An exposed β-strand edge poses a two-part chemical problem: its backbone needs hydrogen-bond partners, and the side chains beside it need a complementary surface to cover them. This binder was built against such a site on a MinC C-terminal domain-containing protein, a septum formation inhibitor from Acetobacter. All structures and binding effects here came from computational prediction, not from measurement.

Target sequence: MASGAEVSAGGSIHIYGPLRGRAIAGIGGNADARIFTRALEAELVAIDGFYATAEEMDAEHTSKPAQVALSGETLTFLPLA

Starting binder: SIYFPDYDVVYFGDISKKERKKILKIVKRVFKELGIKKYYVYERDDGTIELYVGFKTDKIDLEELFNYLLDELEKELN

This is the structural model for those sequences.
Amino acid sequence: MASGAEVSAGGSIHIYGPLRGRAIAGIGGNADARIFTRALEAELVAIDGFYATAEEMDAEHTSKPAQVALSGETLTFLPLA
Amino acid sequence: SIYFPDYDVVYFGDISKKERKKILKIVKRVFKELGIKKYYVYERDDGTIELYVGFKTDKIDLEELFNYLLDELEKELN
């Protein structure tokens, strides 16, 4: 997904390849939504209105396969393993 | 992007015209095999594909579905 591009969903978002733009999941109050990518290089990710920008993302997961989940009010970043 | 409150989305970017045609055929075949009928496919002007699948539809785990679909795509695109 190219820089400057945006995708949104009420549910989860599954990016085939790198995520370089913005992914906005869980619109309408779905806190269980997740975002999956093969390379986390996002400008912004959001779930249920809680978001993180590139500056707020864990460097440990940058440019790596990752899933994004909402825990409480904080986005967490997990490996795809 | 199209907002669907009860749908997951699969996003395919940076794909050739030939790859788009193959992806559409594979999605159709796989979803028919699994009995999935509630889905929408949108081709954007820049050539990306957005596939929307209703979650909780047909009692299938959507994560397992997408893993299977991605495996089938890898077999045909490589």
């Amino acid at each position: 997904m190219a820089s400057g591009a945006e995708v949104s969903a009420g549910g989860s978002i599954h990016i085939y390849g790198p995520l370089r733009g913005r992914a906005i999941a869980g619109i309408g109050g779905n806190a269980d939504a997740r975002i999956f990518t093969r390379a986390l290089e996002a400008e912004l990710v959001a779930i249920d209105g809680f978001y993180a920008t590139a500056e707020e993302m864990d460097a440990e997961h940058t440019s790596k396969p990752a899933q994004v989940a909402l825990s409480g009010e904080t986005l967490t970043f997990l490996p795809l393993a | 992007s199209i907002y669907f409150p009860d749908y997951d989305v699969v996003y395919f970017g940076d794909i050739s015209k030939k790859e788009r045609k193959k992806i559409l055929k594979i999605v159709k075949r796989v979803f028919k095999e699994l009995g999935i009928k509630k889905y929408y496919v949108y081709e954007r002007d820049d050539g990306t594909i957005e596939l929307y699948v209703g979650f909780k539809t047909d009692k299938i785990d959507l994560e397992e579905l997408f893993n299977y679909l991605l495996d089938e795509l890898e077999k045909e695109l490589n």

In the starting model, the binder's first strand (Tyr7 to Phe12) paired with the target backbone from Gly11 to Tyr16. Its N-terminal loop reached target Val7 and Ile27, and its second helix lay against target His14 and Tyr16. Each candidate was made from the best design so far and compared with it.

## Candidate 1: P5I+Y11R+F12Y

Binder Pro5 grazed target Gly10 and Gly11, Tyr11 packed against target Met1, Val7 and Ile15, and Phe12 against target Tyr16. The combination was strongly disfavored by the calculation, and no reliable complex emerged. Placing a charged arginine among nonpolar groups may have been costly, but the mutations were not separated.

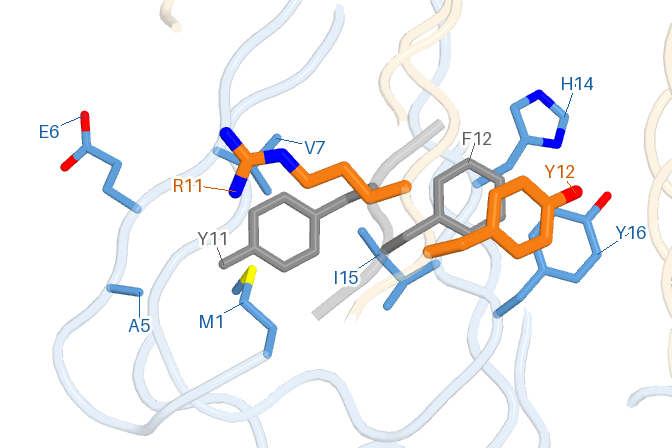
Y11R and F12Y near target Met1, Val7, Ile15 and Tyr16, with old side chains gray, new ones orange and target residues blue. The close-ups each come from a single predicted structure, whose polar contacts are dashed; the text follows the consensus of the predictions, so the two can differ.

## Candidate 2: G13M+R44N+F66L

Binder Gly13 and Arg44 only brushed target Tyr16 and Glu6, respectively, while helical Phe66 rested on target His14. This candidate was predicted to bind more weakly. Leu66 kept that contact, and Asn44 had none. Met13 paired with the target's Tyr16 backbone and covered its Met1, which binder Tyr11 no longer touched, so one contact may simply have displaced another.

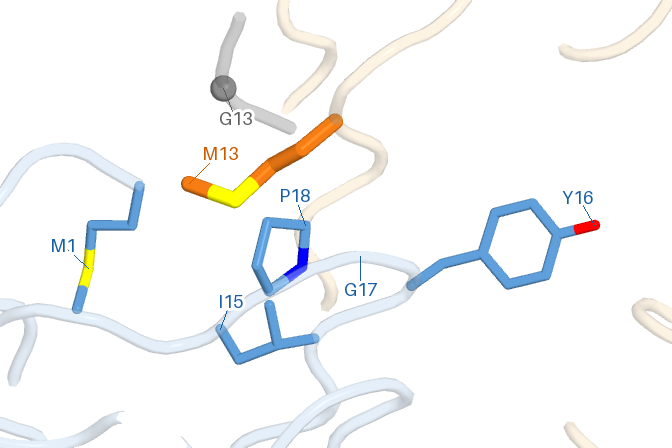
G13M beside target Met1, Ile15 and Tyr16.

## Candidate 3: F55K

Phe55, in a binder loop, lay against target Gly11. Its replacement was predicted to be neutral and was not kept. Lys55 barely reached target Asn30, and hydrogen bonds to target Ile27 and His14 disappeared elsewhere, suggesting that neither they nor the ring contributed much.

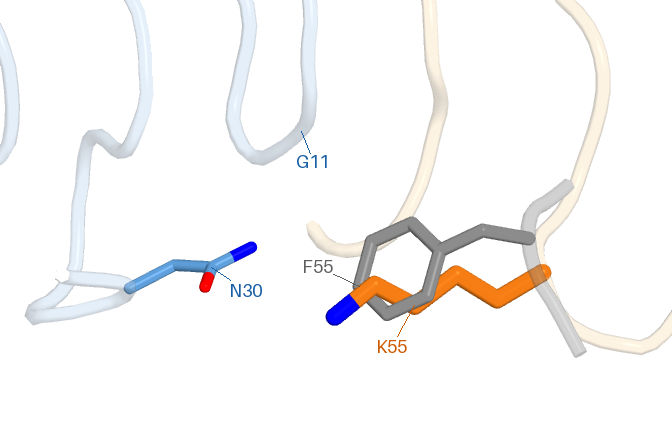
F55K with target Gly11 and Asn30.

## Candidate 4: S1D+Y3N+Y52N

Binder Ser1 hydrogen-bonded to the target's Glu6 backbone and touched its Val7. Tyr3 contacted target Gly10 and Ile27, and Tyr52 had no lasting target contact. The result was a poorer predicted binder. None of the new residues engaged the target. The loop's release may have mattered, as may a change to the binder's own sheet at position 52.

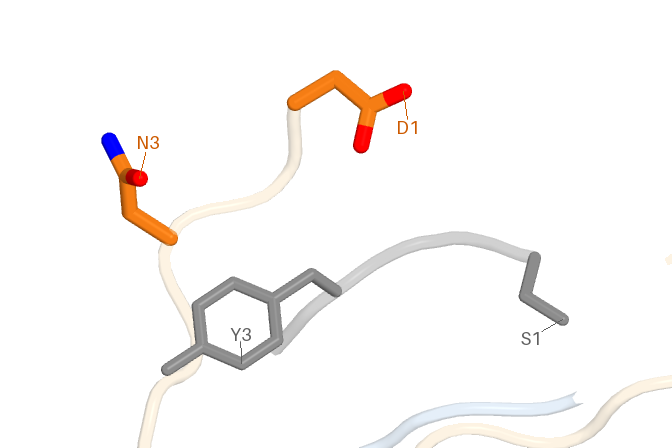
Y3N and S1D, with the old binder laid onto the new pose and no target residue near enough to draw.

## Candidate 5: L69T

Leu69, on the binder's second helix, made no consistent contact with the target. The threonine variant was predicted to bind more tightly and became the best design so far. Thr69 packed against target Tyr16, as did binder Val10. The shorter side chain probably let the helix settle closer around that ring.

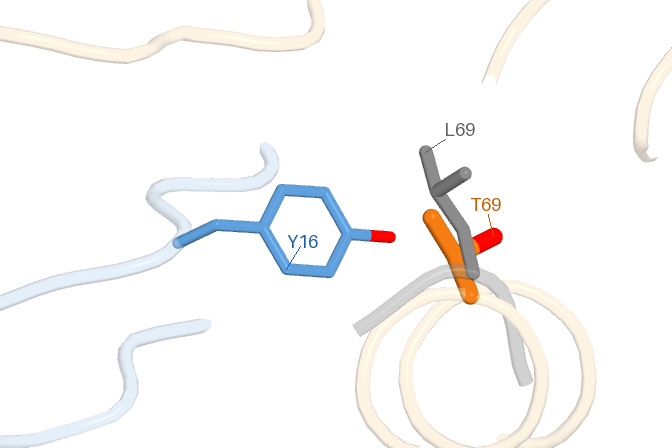
L69T beside target Tyr16, with the old binder superimposed on the new pose.

## Candidate 6: F12H

Binder Phe12, on the pairing strand, leaned on target Tyr16. Histidine here was predicted to be deleterious. It touched target Met1 instead, and the binder shifted, losing loop contacts with target Glu6, Ser8 and Ala9. A smaller, more polar ring seemed less able to hold the tyrosine.

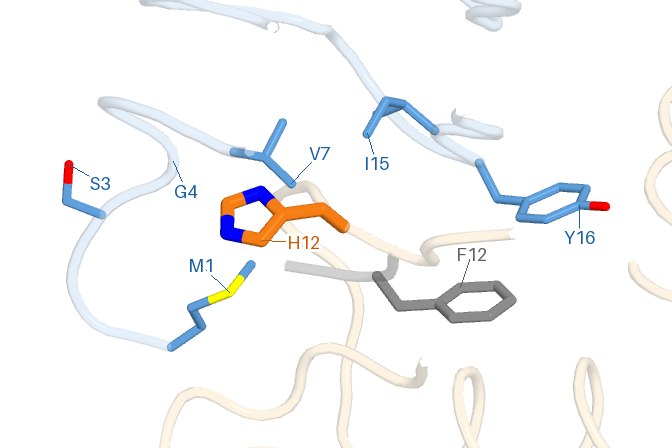
F12H among target Met1, Val7, Ile15 and Tyr16.

## Candidate 7: L73H

Leu73, farther along the binder helix, also packed against target Tyr16. The calculation strongly disfavored this mutation and gave no trustworthy pose. A polar imidazole may have suited neither the tyrosine's face nor the binder's own packing.

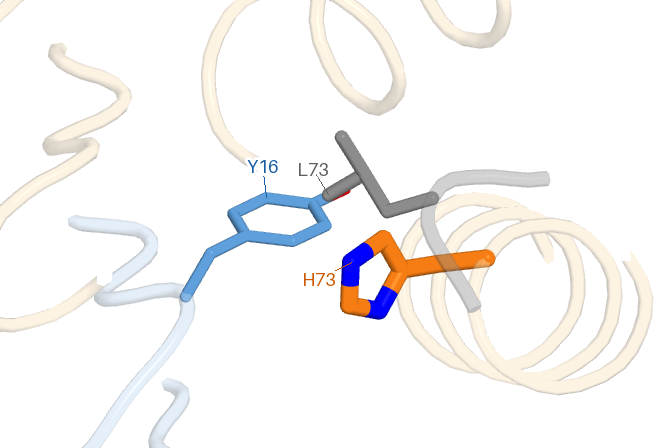
L73H next to target Tyr16.

## Candidate 8: N67L

Asn67, on the binder helix, only just reached target Leu80. Leucine was predicted to be beneficial and was carried forward with L69T. Leu67 packed against target Leu80, plausibly because it gave that nonpolar side chain a hydrocarbon partner in place of an amide.

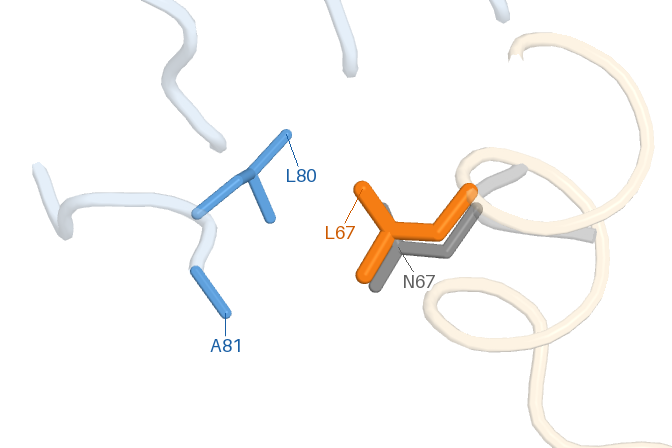
N67L with target Leu80 and Ala81.

## Candidate 9: I2V+D8H+F66Y

Binder Ile2 shared a backbone hydrogen bond with target Ser8, and Asp8 packed against target Ser12 and bonded to its backbone. Phe66 by now touched target His14, Tyr16, Phe36, Thr37 and Leu80. This candidate was a much better predicted binder, and all three mutations were kept.

Val2 left the target, while His8 preserved the aspartate's contacts. Tyr66 added packing against target Ile15 and Arg38 and a hydrogen bond to the Ile15 backbone, and binder Pro5 engaged target Asn30. A ring that fills a hollow while its hydroxyl satisfies a backbone group is an attractive explanation, but F66Y was never tested alone.

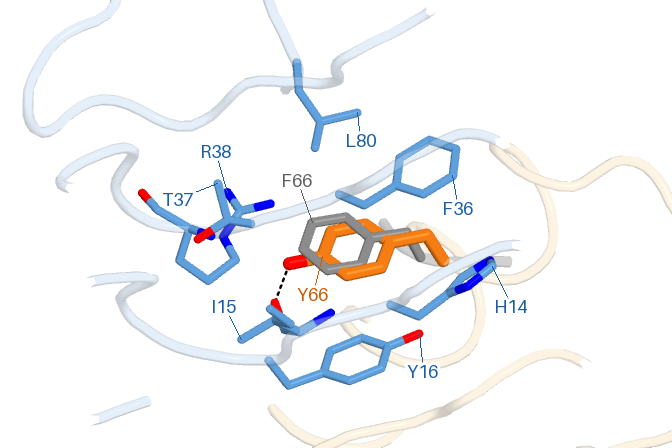
F66Y surrounded by target His14, Ile15, Tyr16, Phe36, Thr37, Arg38 and Leu80.

## Candidate 10: Y11L+L70I+L73G

Binder Tyr11 covered target Met1, Val7 and Ile15 and paired with the backbone of target His14 and Tyr16. Leu70 and Leu73 both touched target Tyr16, and Leu70 also met target Arg38. Predicted binding was much weaker. Ile70 retained its contacts, but Leu11 lost the strand pairing and barely met the target, and Gly73 lost contact. Either loss, or glycine's tendency to loosen a helix, could have been responsible.

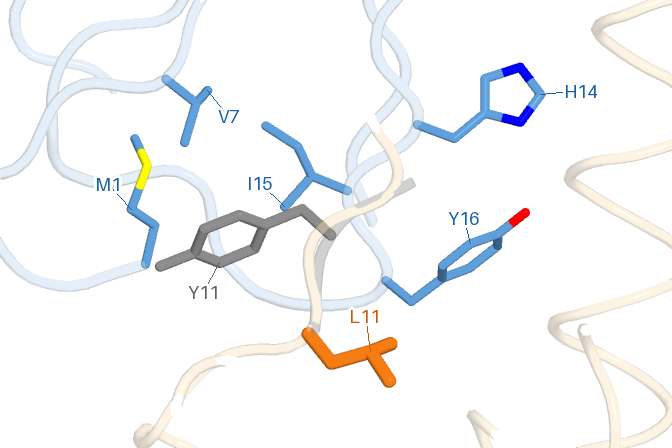
Y11L with target Met1, Val7, His14, Ile15 and Tyr16.

## Candidate 11: L65K

Leu65 of the binder helix sat against target His14. Lysine was predicted to be highly deleterious. It left the histidine and merely skimmed target Tyr16, while binder contacts with target Asn30 and Leu80 were lost. A new salt bridge between binder Glu74 and target Arg38 did not compensate, suggesting that nonpolar cover over His14 mattered more.

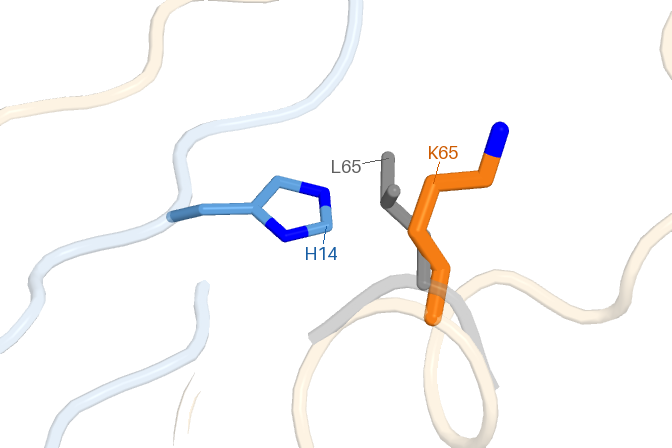
L65K beside target His14.

## Candidate 12: Y3A

Binder Tyr3 spread over target Ser8, Ala9, Gly10 and Ile27. Alanine left predicted binding about the same, and tyrosine was retained. Ala3 kept only the Ile27 contact, so the ring apparently added little despite its broad footprint.

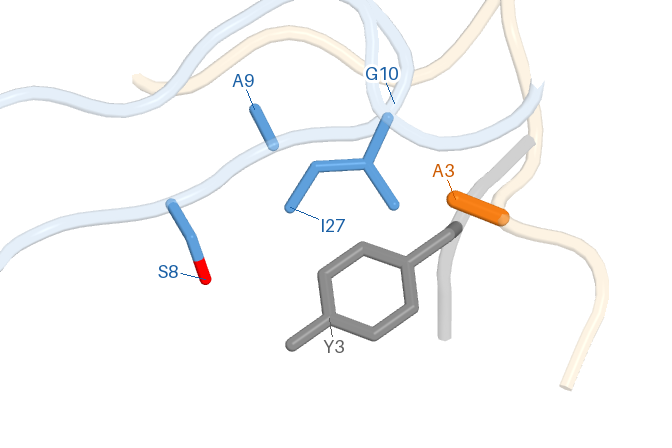
Y3A near target Ser8, Ala9, Gly10 and Ile27.

## Candidate 13: Y3M+V10Y+Y66W

Binder Tyr3 lay over target Ser8 to Gly10 and Ile27, Val10 touched target Tyr16, and Tyr66 filled the hollow, bonding to the target's Ile15 and Tyr16 backbone. The calculation disfavored this set. Met3 touched only target Ala9, and Tyr10 added target His14. Trp66 kept the packing but lost the hydrogen bonds, and binder Leu67 left target Leu80. Missing bonds or crowding by larger rings were both plausible causes.

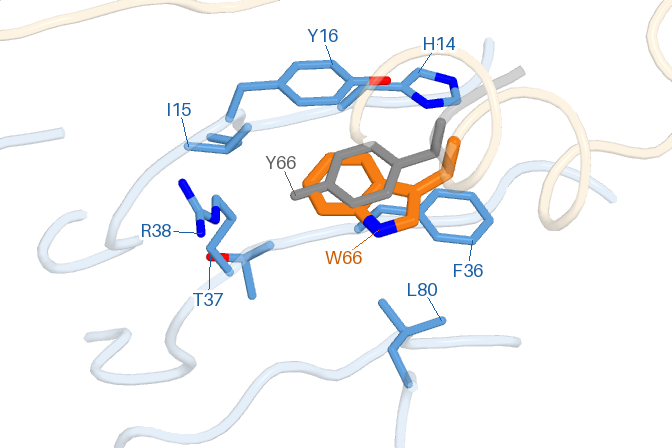
Y66W among target His14, Ile15, Tyr16, Phe36, Arg38 and Leu80.

## Candidate 14: Y3H+V10K+Y66H

The same binder residues were changed: Tyr3 by target Ile27, Val10 on target Tyr16, and Tyr66 in the hollow. This version was predicted to bind far more weakly. His3 kept target Ser8 and Ile27, and Lys10 hydrogen-bonded to target Tyr16. His66 bonded to target His14 but no longer reached target Ile15, Thr37 or Arg38. An underfilled hollow or a partly buried lysine may have outweighed the new bonds.

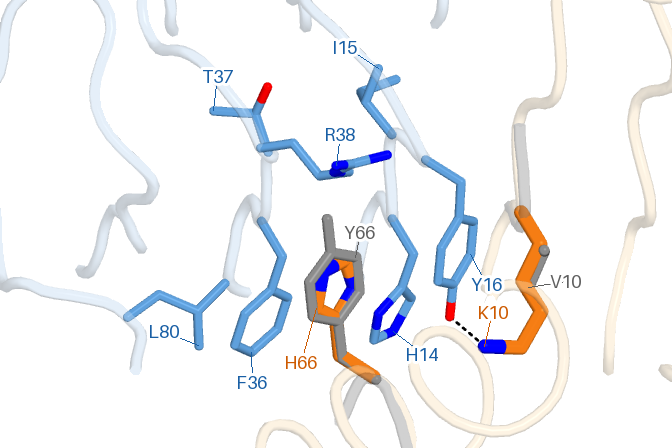
Y66H and V10K with target His14, Ile15, Tyr16, Phe36 and Leu80.

## Candidate 15: V9I+L67I+L73A

Binder Val9 packed against target Val7 and Ala9, Leu67 against target Leu80, and Leu73 against target Tyr16. Together the mutations gave a far poorer predicted binder, in a shifted pose. Ile9 kept its backbone pairing but lost target Val7, Ile67 moved to target Ala81, and Ala73 fell out of contact. All remained nonpolar, which pointed to size and shape as the problem.

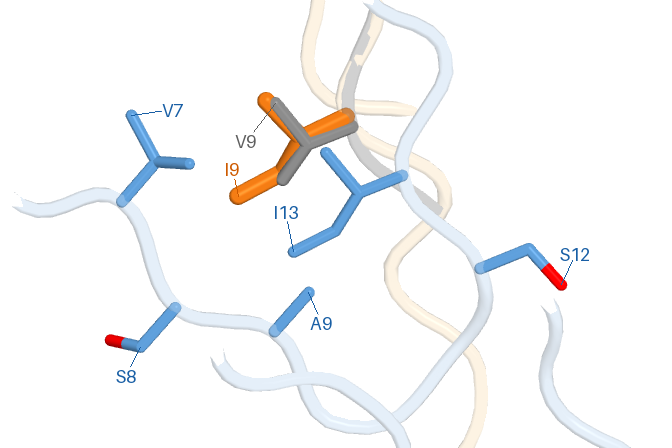
V9I near target Val7, Ala9 and Ser12.

## Candidate 16: H8Y

Binder His8 packed against target Ser12 and hydrogen-bonded to its backbone. Tyrosine was strongly disfavored by the calculation. It touched target Ser12 and His14 but lost the bond, and binder Pro5 and Val9 released target Asn30 and Val7. The longer side chain probably could not supply a polar atom at the same spot.

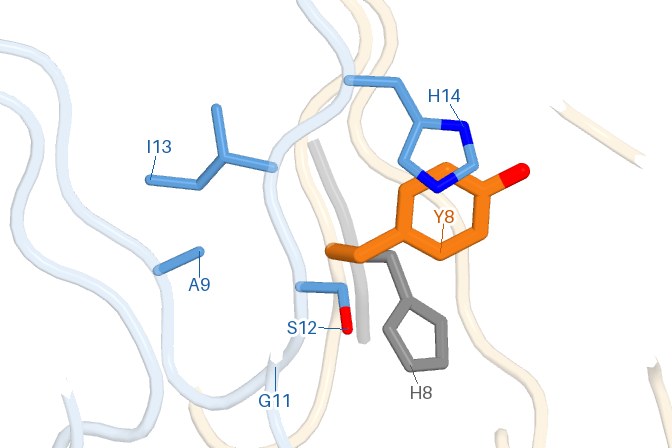
H8Y beside target Gly11, Ser12 and His14.

## Overall design and target preferences

The best design overall was candidate 9, carrying I2V+D8H+F66Y+N67L+L69T. It was predicted to bind much more tightly than the starting binder, with a confidently modelled interface.

Final binder: SVYFPDYHVVYFGDISKKERKKILKIVKRVFKELGIKKYYVYERDDGTIELYVGFKTDKIDLEELYLYTLDELEKELN

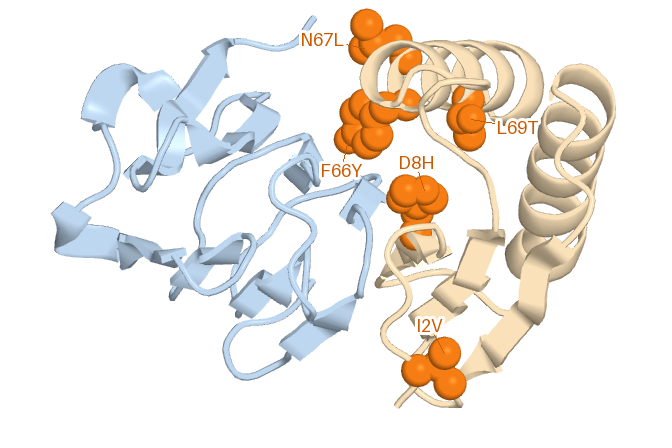
The final complex, with the target pale blue, the binder pale orange and side chains that differ from the start as orange spheres.

The predictions favored a binder strand paired with target Gly11 to Tyr16, backed by a closely fitted helix. On the strand, they preferred histidine to tyrosine at position 8, where it bonded to target Ser12, and phenylalanine to histidine at 12, against target Tyr16. On the helix, they favored leucine at 65 over target His14, leucine at 67 against target Leu80, and the smaller threonine at 69 with leucine at 73 beside target Tyr16.

With evidence only from combined mutations, they also favored binder Val9 and Val10, Tyr11 over the target's nonpolar Met1, Val7 and Ile15, and Tyr66 bonding to the target's Ile15 backbone. The aromatic rings at binder positions 3 and 55 appeared dispensable.

What the predictions advised against was putting charged or polar side chains in place of the nonpolar cover on target His14 and Tyr16, or trading the hydrogen bonds at binder positions 8 and 66 for extra bulk.